Side-chain replacements in a nanobody directed at the DNA relaxase MbeA

The target, bacterial DNA relaxase MbeA, had the sequence: MIVKIHSRGAGSGSGPVDYLLGKDRQRSDARVLRGDAERTRELIDGCDFARAYTSGVLSFQEADIAEPEKARLMDEWEQTLMTGLDKDQYACLWVEHQDKGRLELNFVIPNIELQSGKRLQPYFDRADRPRVNAWQTLTNDRLGAIRDRIPPPAYAGQ

The starting design, a 124-residue nanobody, was: QVQLQQSGGGLVQAGGSLRLSCAASGRTSSSYAMGWFRQAPGKEREFVGGIILVLDTTTYADSVRGRFTISRDDAKATVYLQMNSLKPEDTAVYYCATGKLSNFFSGDPSKIIWGQGTQVTVSS

Predicted structure:
């Protein structure tokens, strides 16, 4: 499993949501696991920031994993990324892709803290990369993927 | 442009209740939050409470938490402020407001759409 946090985050909420689900919401092999696509788009469009969202992917070598493991990974990733925030302080859309024959768990987070309306910055590469890399390593040990591979480069800020 | 029409308000004794209404009409494309600010004589306008429309979640200033409640009626495009256990310190002009999330909660008056205001007077 490799964590990648995208460098993009400007523009309207339709950009990331339409990419993940299609403009007609009928993208093949795409499934919403958590959150709401239209609420995520509206929250992003409700921001008056230069960077209105943060997005990324958990990319797997496996074609799939168990549903309880997906839930665990989404919970752990949110806790790793949004350390110190309660779930009612942020929104996170999760969309599964399997169209390339391997599992991808995509996330989109509006860059707004929902109780204060202040800007949220879920990821700052210089400060957060070591924590993200540590979580990726521990997760790969648990998934058993490391025994079949050289450990991947754990640098998601490309 | 969105237009806000306020109703309710008036004179009430301490411990009493009032309900304010704010009806939105026109273009609502920039209305992501709605709620109330208030301004007492000689003071700056302060946040009272607001709702994030897409989430239906509410936030309140500490001074009114537990006493004031925001609700909505989507069919009427209307948001309500139920004010209970009113105190003389709640005496102010109450302004309904709407805008983008960051502008509304930061209180930037130049980027917010305001209602006309309604007087609330709480006598002791």
């Amino acid at each position: 499993m490799i964590v990648k946090i995208h460098s993009r985050g400007a523009g309207s909420g339709s950009g990331p949501v339409d990419y993940l689900l299609g403009k007609d919401r009928q993208r093949s092999d795409a499934r919403v696991l958590r959150g709401d696509a239209e609420r995520t788009r509206e929250l992003i469009d409700g921001c008056d920031f230069a960077r209105a969202y943060t997005s990324g992917v958990l990319s797997f070598q496996e074609a799939d994993i168990a549903e309880p493991e997906k839930a665990r990974l989404m919970d752990e990733w949110e806790q790793t990324l949004m350390t110190g925030l309660d779930k009612d302080q942020y929104a996170c859309l999760w969309v599964e892709h399997q169209d390339k024959g391997r599992l991808e768990l995509n996330f989109v987070i509006p860059n707004i803290e929902l109780q204060s309306g202040k800007r949220l910055q879920p990821y700052f590469d210089r400060a957060d990369r070591p924590r993200v890399n540590a979580w990726q390593t521990l997760t790969n040990d648990r998934l058993g993927a490391i025994r079949d591979r050289i450990p991947p480069p754990a640098y998601a800020g490309q | 442009q969105v237009q806000l029409q306020q109703s309710g308000g008036g004179l009430v004794q301490a411990g009493g209740s009032l309900r304010l209404s704010c009806a939105a009409s026109g273009r609502t494309s920039s209305s992501y939050a709605m709620g109330w600010f208030r301004q007492a004589p000689g003071k700056e306008r302060e946040f009272v409470g607001g709702i994030i429309l897409v989430l239906d979640t509410t936030t309140y200033a500490d001074s009114v938490r537990g006493r004031f409640t925001i609700s909505r009626d989507d069919a009427k495009a209307t948001v309500y402020l139920q004010m209970n256990s009113l105190k003389p310190e709640d005496t102010a002009v109450y302004y309904c407001a709407t805008g983008k999330l960051s502008n509304f909660f930061s209180g930037d008056p130049s980027k917010i759409i305001w209602g006309q205001g309604t007087q609330v007077t709480v006598s002791s």

Numbering runs sequentially along each chain, not by an antibody scheme. All structures and binding changes were computed, not measured.

The nanobody sat across a target helix and neighbouring loops. Tyr32 of CDR1 lay against target Glu42, Asp45 and Gly46. In CDR2, Val54 and Leu55 covered target Arg39, Glu42, Leu43 and Leu114, while Thr59 hydrogen-bonded to the Gln115 backbone. In CDR3, Lys100, Leu101 and Ser102 ran along the target from Gly46 to Phe49, Phe105 rested on Ser116 and Gly117, and Lys111 formed a salt bridge with Asp48.

1. The S102W variant was predicted to bind far less strongly. Binder Ser102 had hydrogen-bonded to the backbone of target Asp48 and packed against Phe49. Tryptophan yielded no reliable pose, suggesting too little room for an indole.

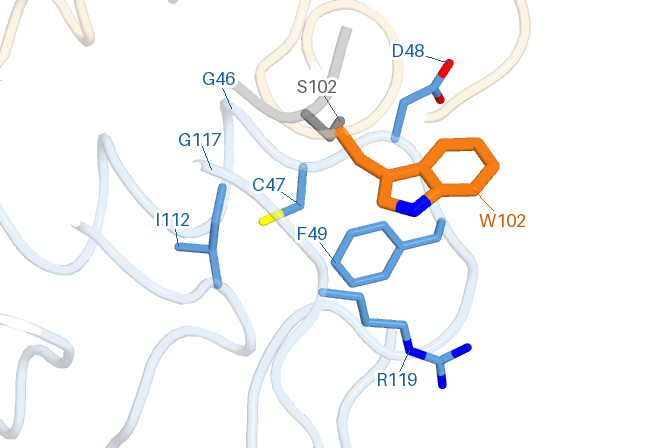
S102W near target Gly46, Asp48 and Phe49, with the old side chain gray, the new one orange and target residues blue. The close-ups each come from a single predicted structure, whose polar contacts are dashed; the text counts only contacts that most of the models share.

2. For Y32W, modelled binding was about on par with the working design. Tryptophan did not hold tyrosine's contacts with target Glu42, Asp45 and Gly46, so these probably contributed little. Tyr32 stayed.

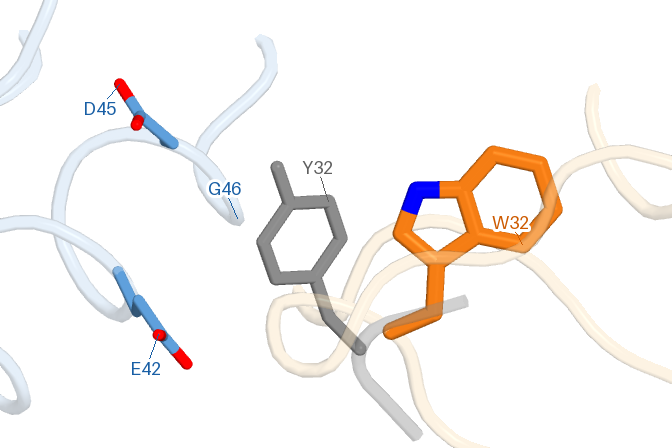
Y32W with target Glu42, Asp45 and Gly46.

3. The computed verdict on I52L/K100H/F105L was a severely impaired binder. Binder Ile52 had grazed target Leu43 and Leu114, Lys100 had lain against Gly46, and Phe105 against Ser116 and Gly117. No dependable pose emerged, and no single replacement could be blamed.

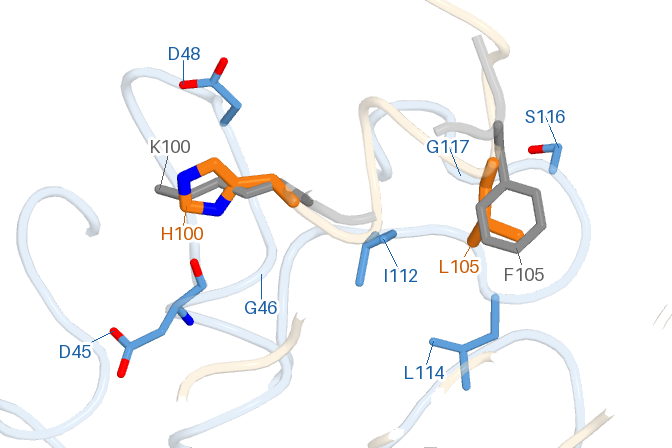
K100H and F105L with target Gly46, Asp48, Ser116 and Gly117.

4. As a variant of the working design, L101V was predicted to be about equally effective. The shorter valine kept the backbone hydrogen bond to target Gly46 and contact with Ile112, but stopped packing on Leu43 and Gly46. Binder Ser30 and Ser31 gained helix contacts as Tyr32 lost some, perhaps compensating. Leu101 stayed.

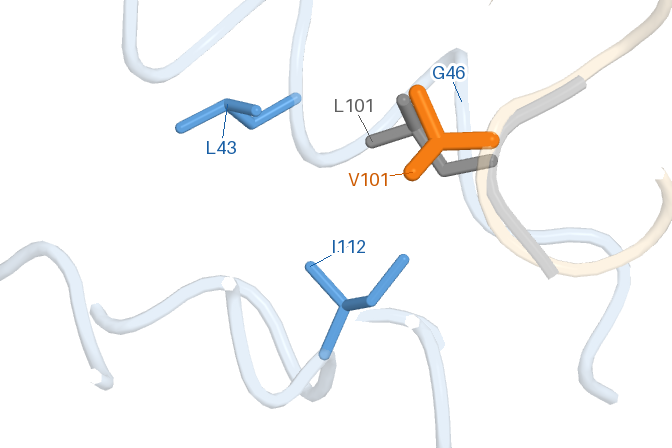
L101V with target Leu43, Gly46 and Ile112.

5. Once V54D was introduced, the modelled interaction weakened sharply. Binder Val54 had packed against target Arg39, Glu42 and Leu43; aspartate left no credible pose. A carboxylate beside Leu43 and the like-charged Glu42 was probably costly, despite the nearby arginine.

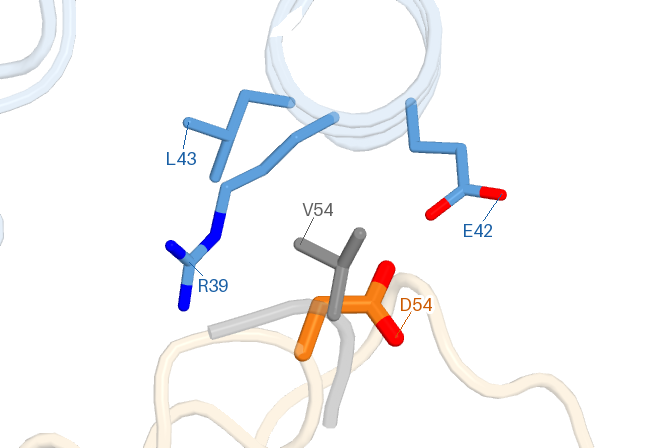
V54D with target Arg39, Glu42 and Leu43.

6. The Y32N variant gained predicted affinity and became the working design. Asparagine gave up the ring's helix contacts, but binder Ser31 now hydrogen-bonded to the target Glu42 backbone and touched Asp45, and Ser102 gained a backbone hydrogen bond to Gly46. Since tryptophan had shed the same contacts without benefit, the smaller residue may have let its neighbours settle closer.

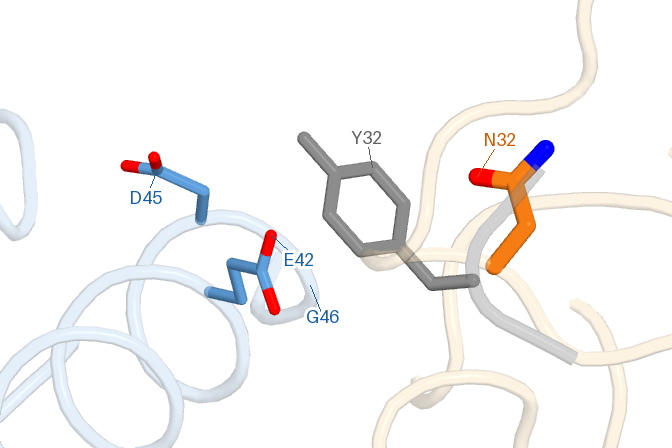
Y32N with target Glu42, Asp45 and Gly46.

7. The S30T/L55F/F105K variant was expected to bind less strongly. Binder Thr30, like the serine, only skimmed the helix. Phe55 kept target Arg39 and Leu43 but lost Leu114, and Lys105 traded packing on Ser116 and Gly117 for a hydrogen bond to the Gln115 backbone. Ser31 also lost its contacts. Reduced packing may have outweighed gains at binder Asn32, Ile52 and Val54, but no replacement was isolated.

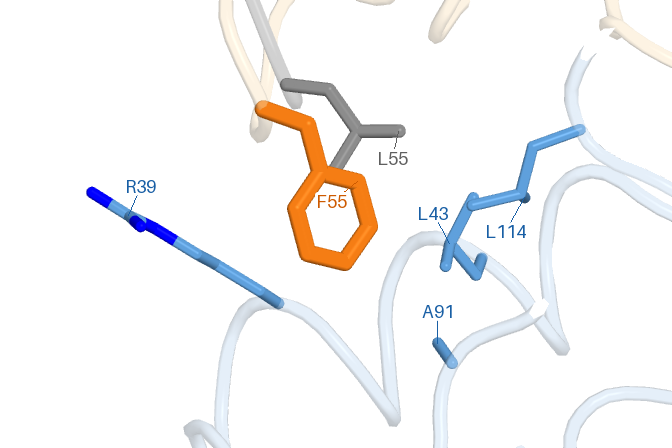
L55F with target Arg39, Leu43 and Leu114.

8. When L101V was assessed with Asn32 present, predicted binding was weaker than that of the working design. Valine again kept the backbone bond and Ile112 contact but lost packing on target Gly46. Binder Asn32 reached Gly46, while Ser31 left the helix and Phe105 left Ser116. A replacement that was neutral in trial 4 thus apparently disturbed the arrangement that came with Asn32.

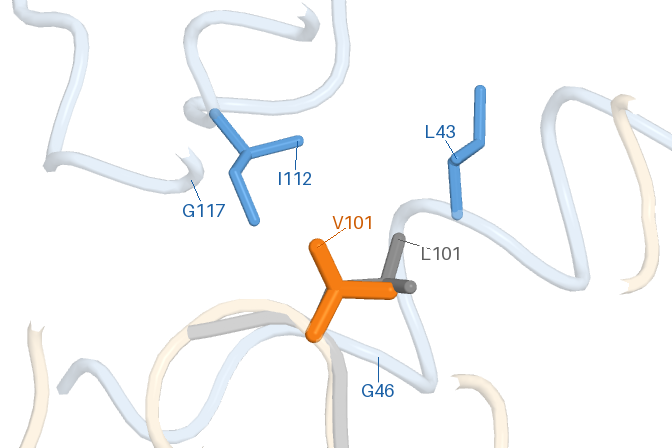
L101V with target Leu43, Gly46, Ile112 and Gly117.

9. The computed verdict on M34T/L101I/F105L was an improved binder, and all three replacements were carried forward. Binder position 34 had no stable target contact before or after. Ile101 preserved leucine's contacts with target Gly46 and Ile112, and Leu105 preserved phenylalanine's with Ser116 and Gly117. These unchanged contacts neither explained the gain nor identified its source.

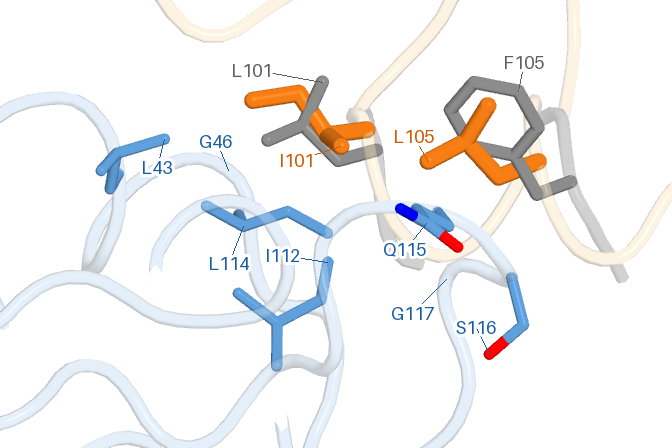
L101I and F105L with target Gly46, Ile112, Ser116 and Gly117.

10. Relative to the working design, S102T was predicted to be a much weaker binder. Threonine still hydrogen-bonded to the target Asp48 backbone and added packing on Cys47 and Ile112, but of serine's bonds to Gly46 it kept only the backbone-to-backbone one. Binder Ser31 lost its bond to Glu42, and Leu105 left Ser116. Even one extra methyl group seemed to crowd this site.

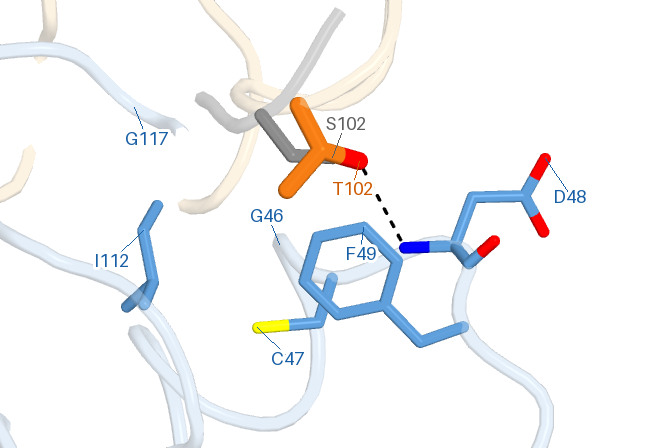
S102T with target Gly46, Cys47, Asp48, Phe49 and Ile112.

11. With S106R introduced, the modelled interaction weakened. Binder Ser106 had only brushed target Ser116, whereas arginine lay against Gly117 and Lys100 gained contact with Asp48. The contacts did not explain the loss, although repulsion from target Lys118 was possible.

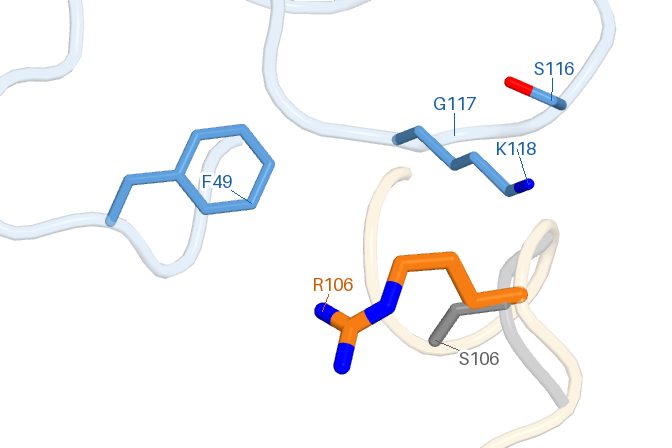
S106R with target Phe49, Ser116, Gly117 and Lys118.

12. The S31R/S102D/S106V variant lost much of its predicted affinity and had no reliable pose. Binder Ser31 had engaged target Glu42 and Asp45, Ser102 had bonded to Gly46 and Asp48, and Ser106 had grazed Ser116. A carboxylate at 102, beside target Asp48, was a plausible cause but was not tested alone.

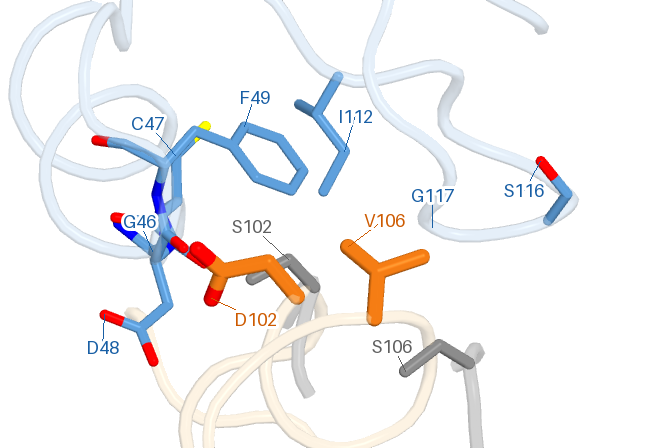
S102D and S106V, laid onto the earlier design's pose, with target Asp48, Phe49, Ser116 and Gly117.

13. The S102K variant was expected to bind far less strongly. Lysine removed the hydroxyl that had bonded to the target backbone at Gly46 and Asp48, and no convincing pose remained. A charge complementary to Asp48 did not help, again suggesting a tight space.

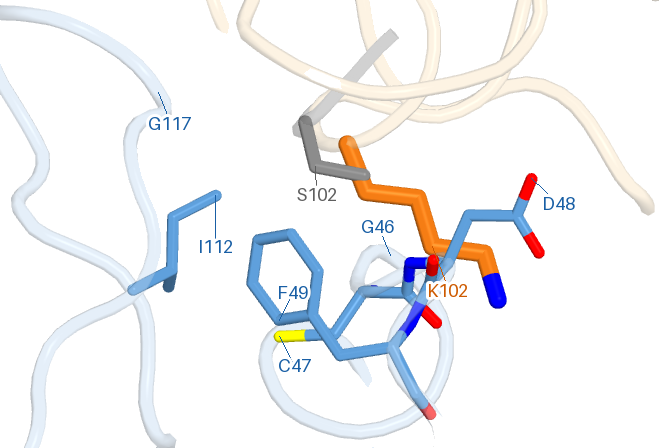
S102K, laid onto the earlier design's pose, with target Gly46, Asp48 and Phe49.

14. For F104V, modelled binding was stronger, and this variant became the working design. Neither side chain at binder position 104 held a target contact. Elsewhere, Asn32 gained packing on target Gly46, Ile52 on Leu114 and Lys100 on Asp48, while Ser31 left the helix and the Ser102 hydroxyl released Gly46. The benefit was presumably indirect, perhaps through the shape of CDR3.

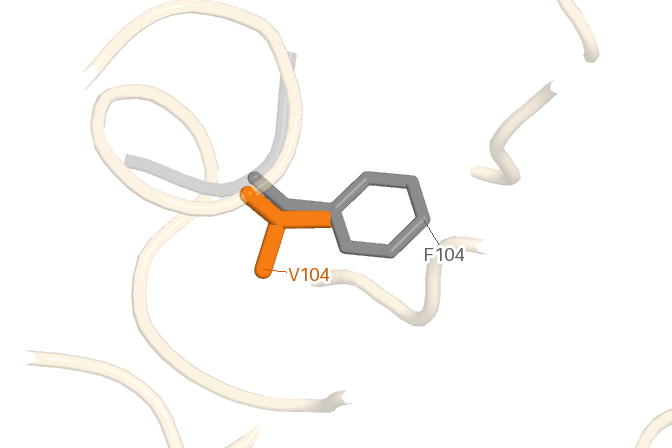
F104V, with no target residue close enough to be drawn.

15. The computed verdict on V54P was an impaired binder. Proline kept valine's packing on target Glu42 and Leu43 but lost Arg39, and binder Asn32 gained a hydrogen bond to the Glu42 backbone. The reduced coverage, or proline's constraint on CDR2, may have been responsible.

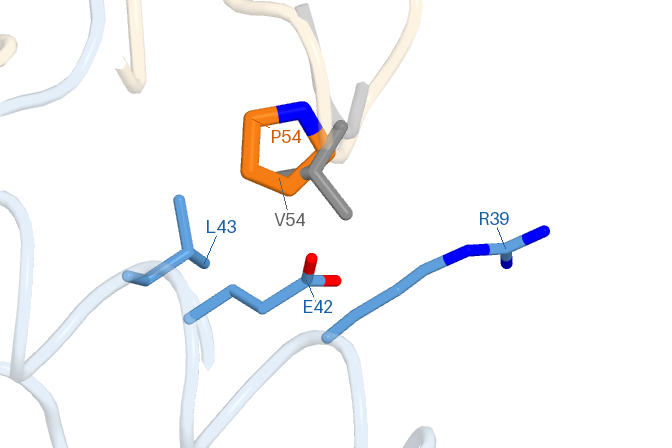
V54P with target Arg39, Glu42 and Leu43.

16. As a variant of the working design, N103I was predicted to be a far weaker binder. Binder Asn103 had hydrogen-bonded to target Asp48, whereas isoleucine could only rest against it. Replacing a polar partner of the carboxylate with hydrocarbon probably accounted for the loss.

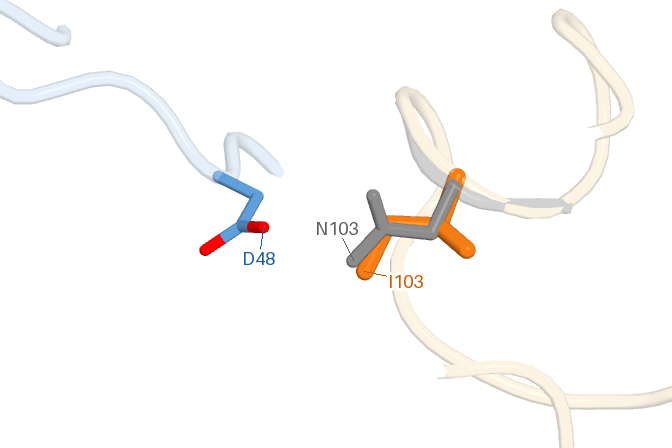
N103I with target Asp48.

The best design, Y32N/M34T/L101I/F104V/F105L, had a confidently modelled interface and was predicted to bind far better than the start. Its sequence was: QVQLQQSGGGLVQAGGSLRLSCAASGRTSSSNATGWFRQAPGKEREFVGGIILVLDTTTYADSVRGRFTISRDDAKATVYLQMNSLKPEDTAVYYCATGKISNVLSGDPSKIIWGQGTQVTVSS

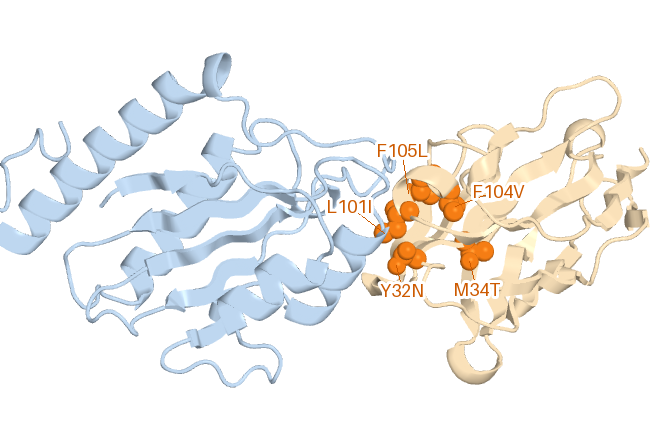
The whole final complex, with the target pale blue, the binder pale orange and side chains that differ from the start as orange spheres.

The predictions favored a close fit of CDR3 to the target from Gly46 to Phe49. Binder position 102 called for serine, small and able to hydrogen-bond to the backbone; every alternative tried, even threonine, fared much worse. Target Asp48 was served by Asn103 and Lys111, and a hydrophobe at 103 was strongly disfavored. Isoleucine or leucine at 101 covered target Gly46 and Ile112, with valine no better and sometimes worse. Leucine or phenylalanine at 105 lay on Ser116 and Gly117, beside a serine at 106 that was preferred to arginine.

In CDR2, the predictions favored aliphatic Val54 and Leu55 over the target patch around Leu43 and Leu114, and argued against aspartate or proline at 54. At binder positions 32 and 104, asparagine and valine outperformed aromatic rings, apparently by improving the fit of other residues.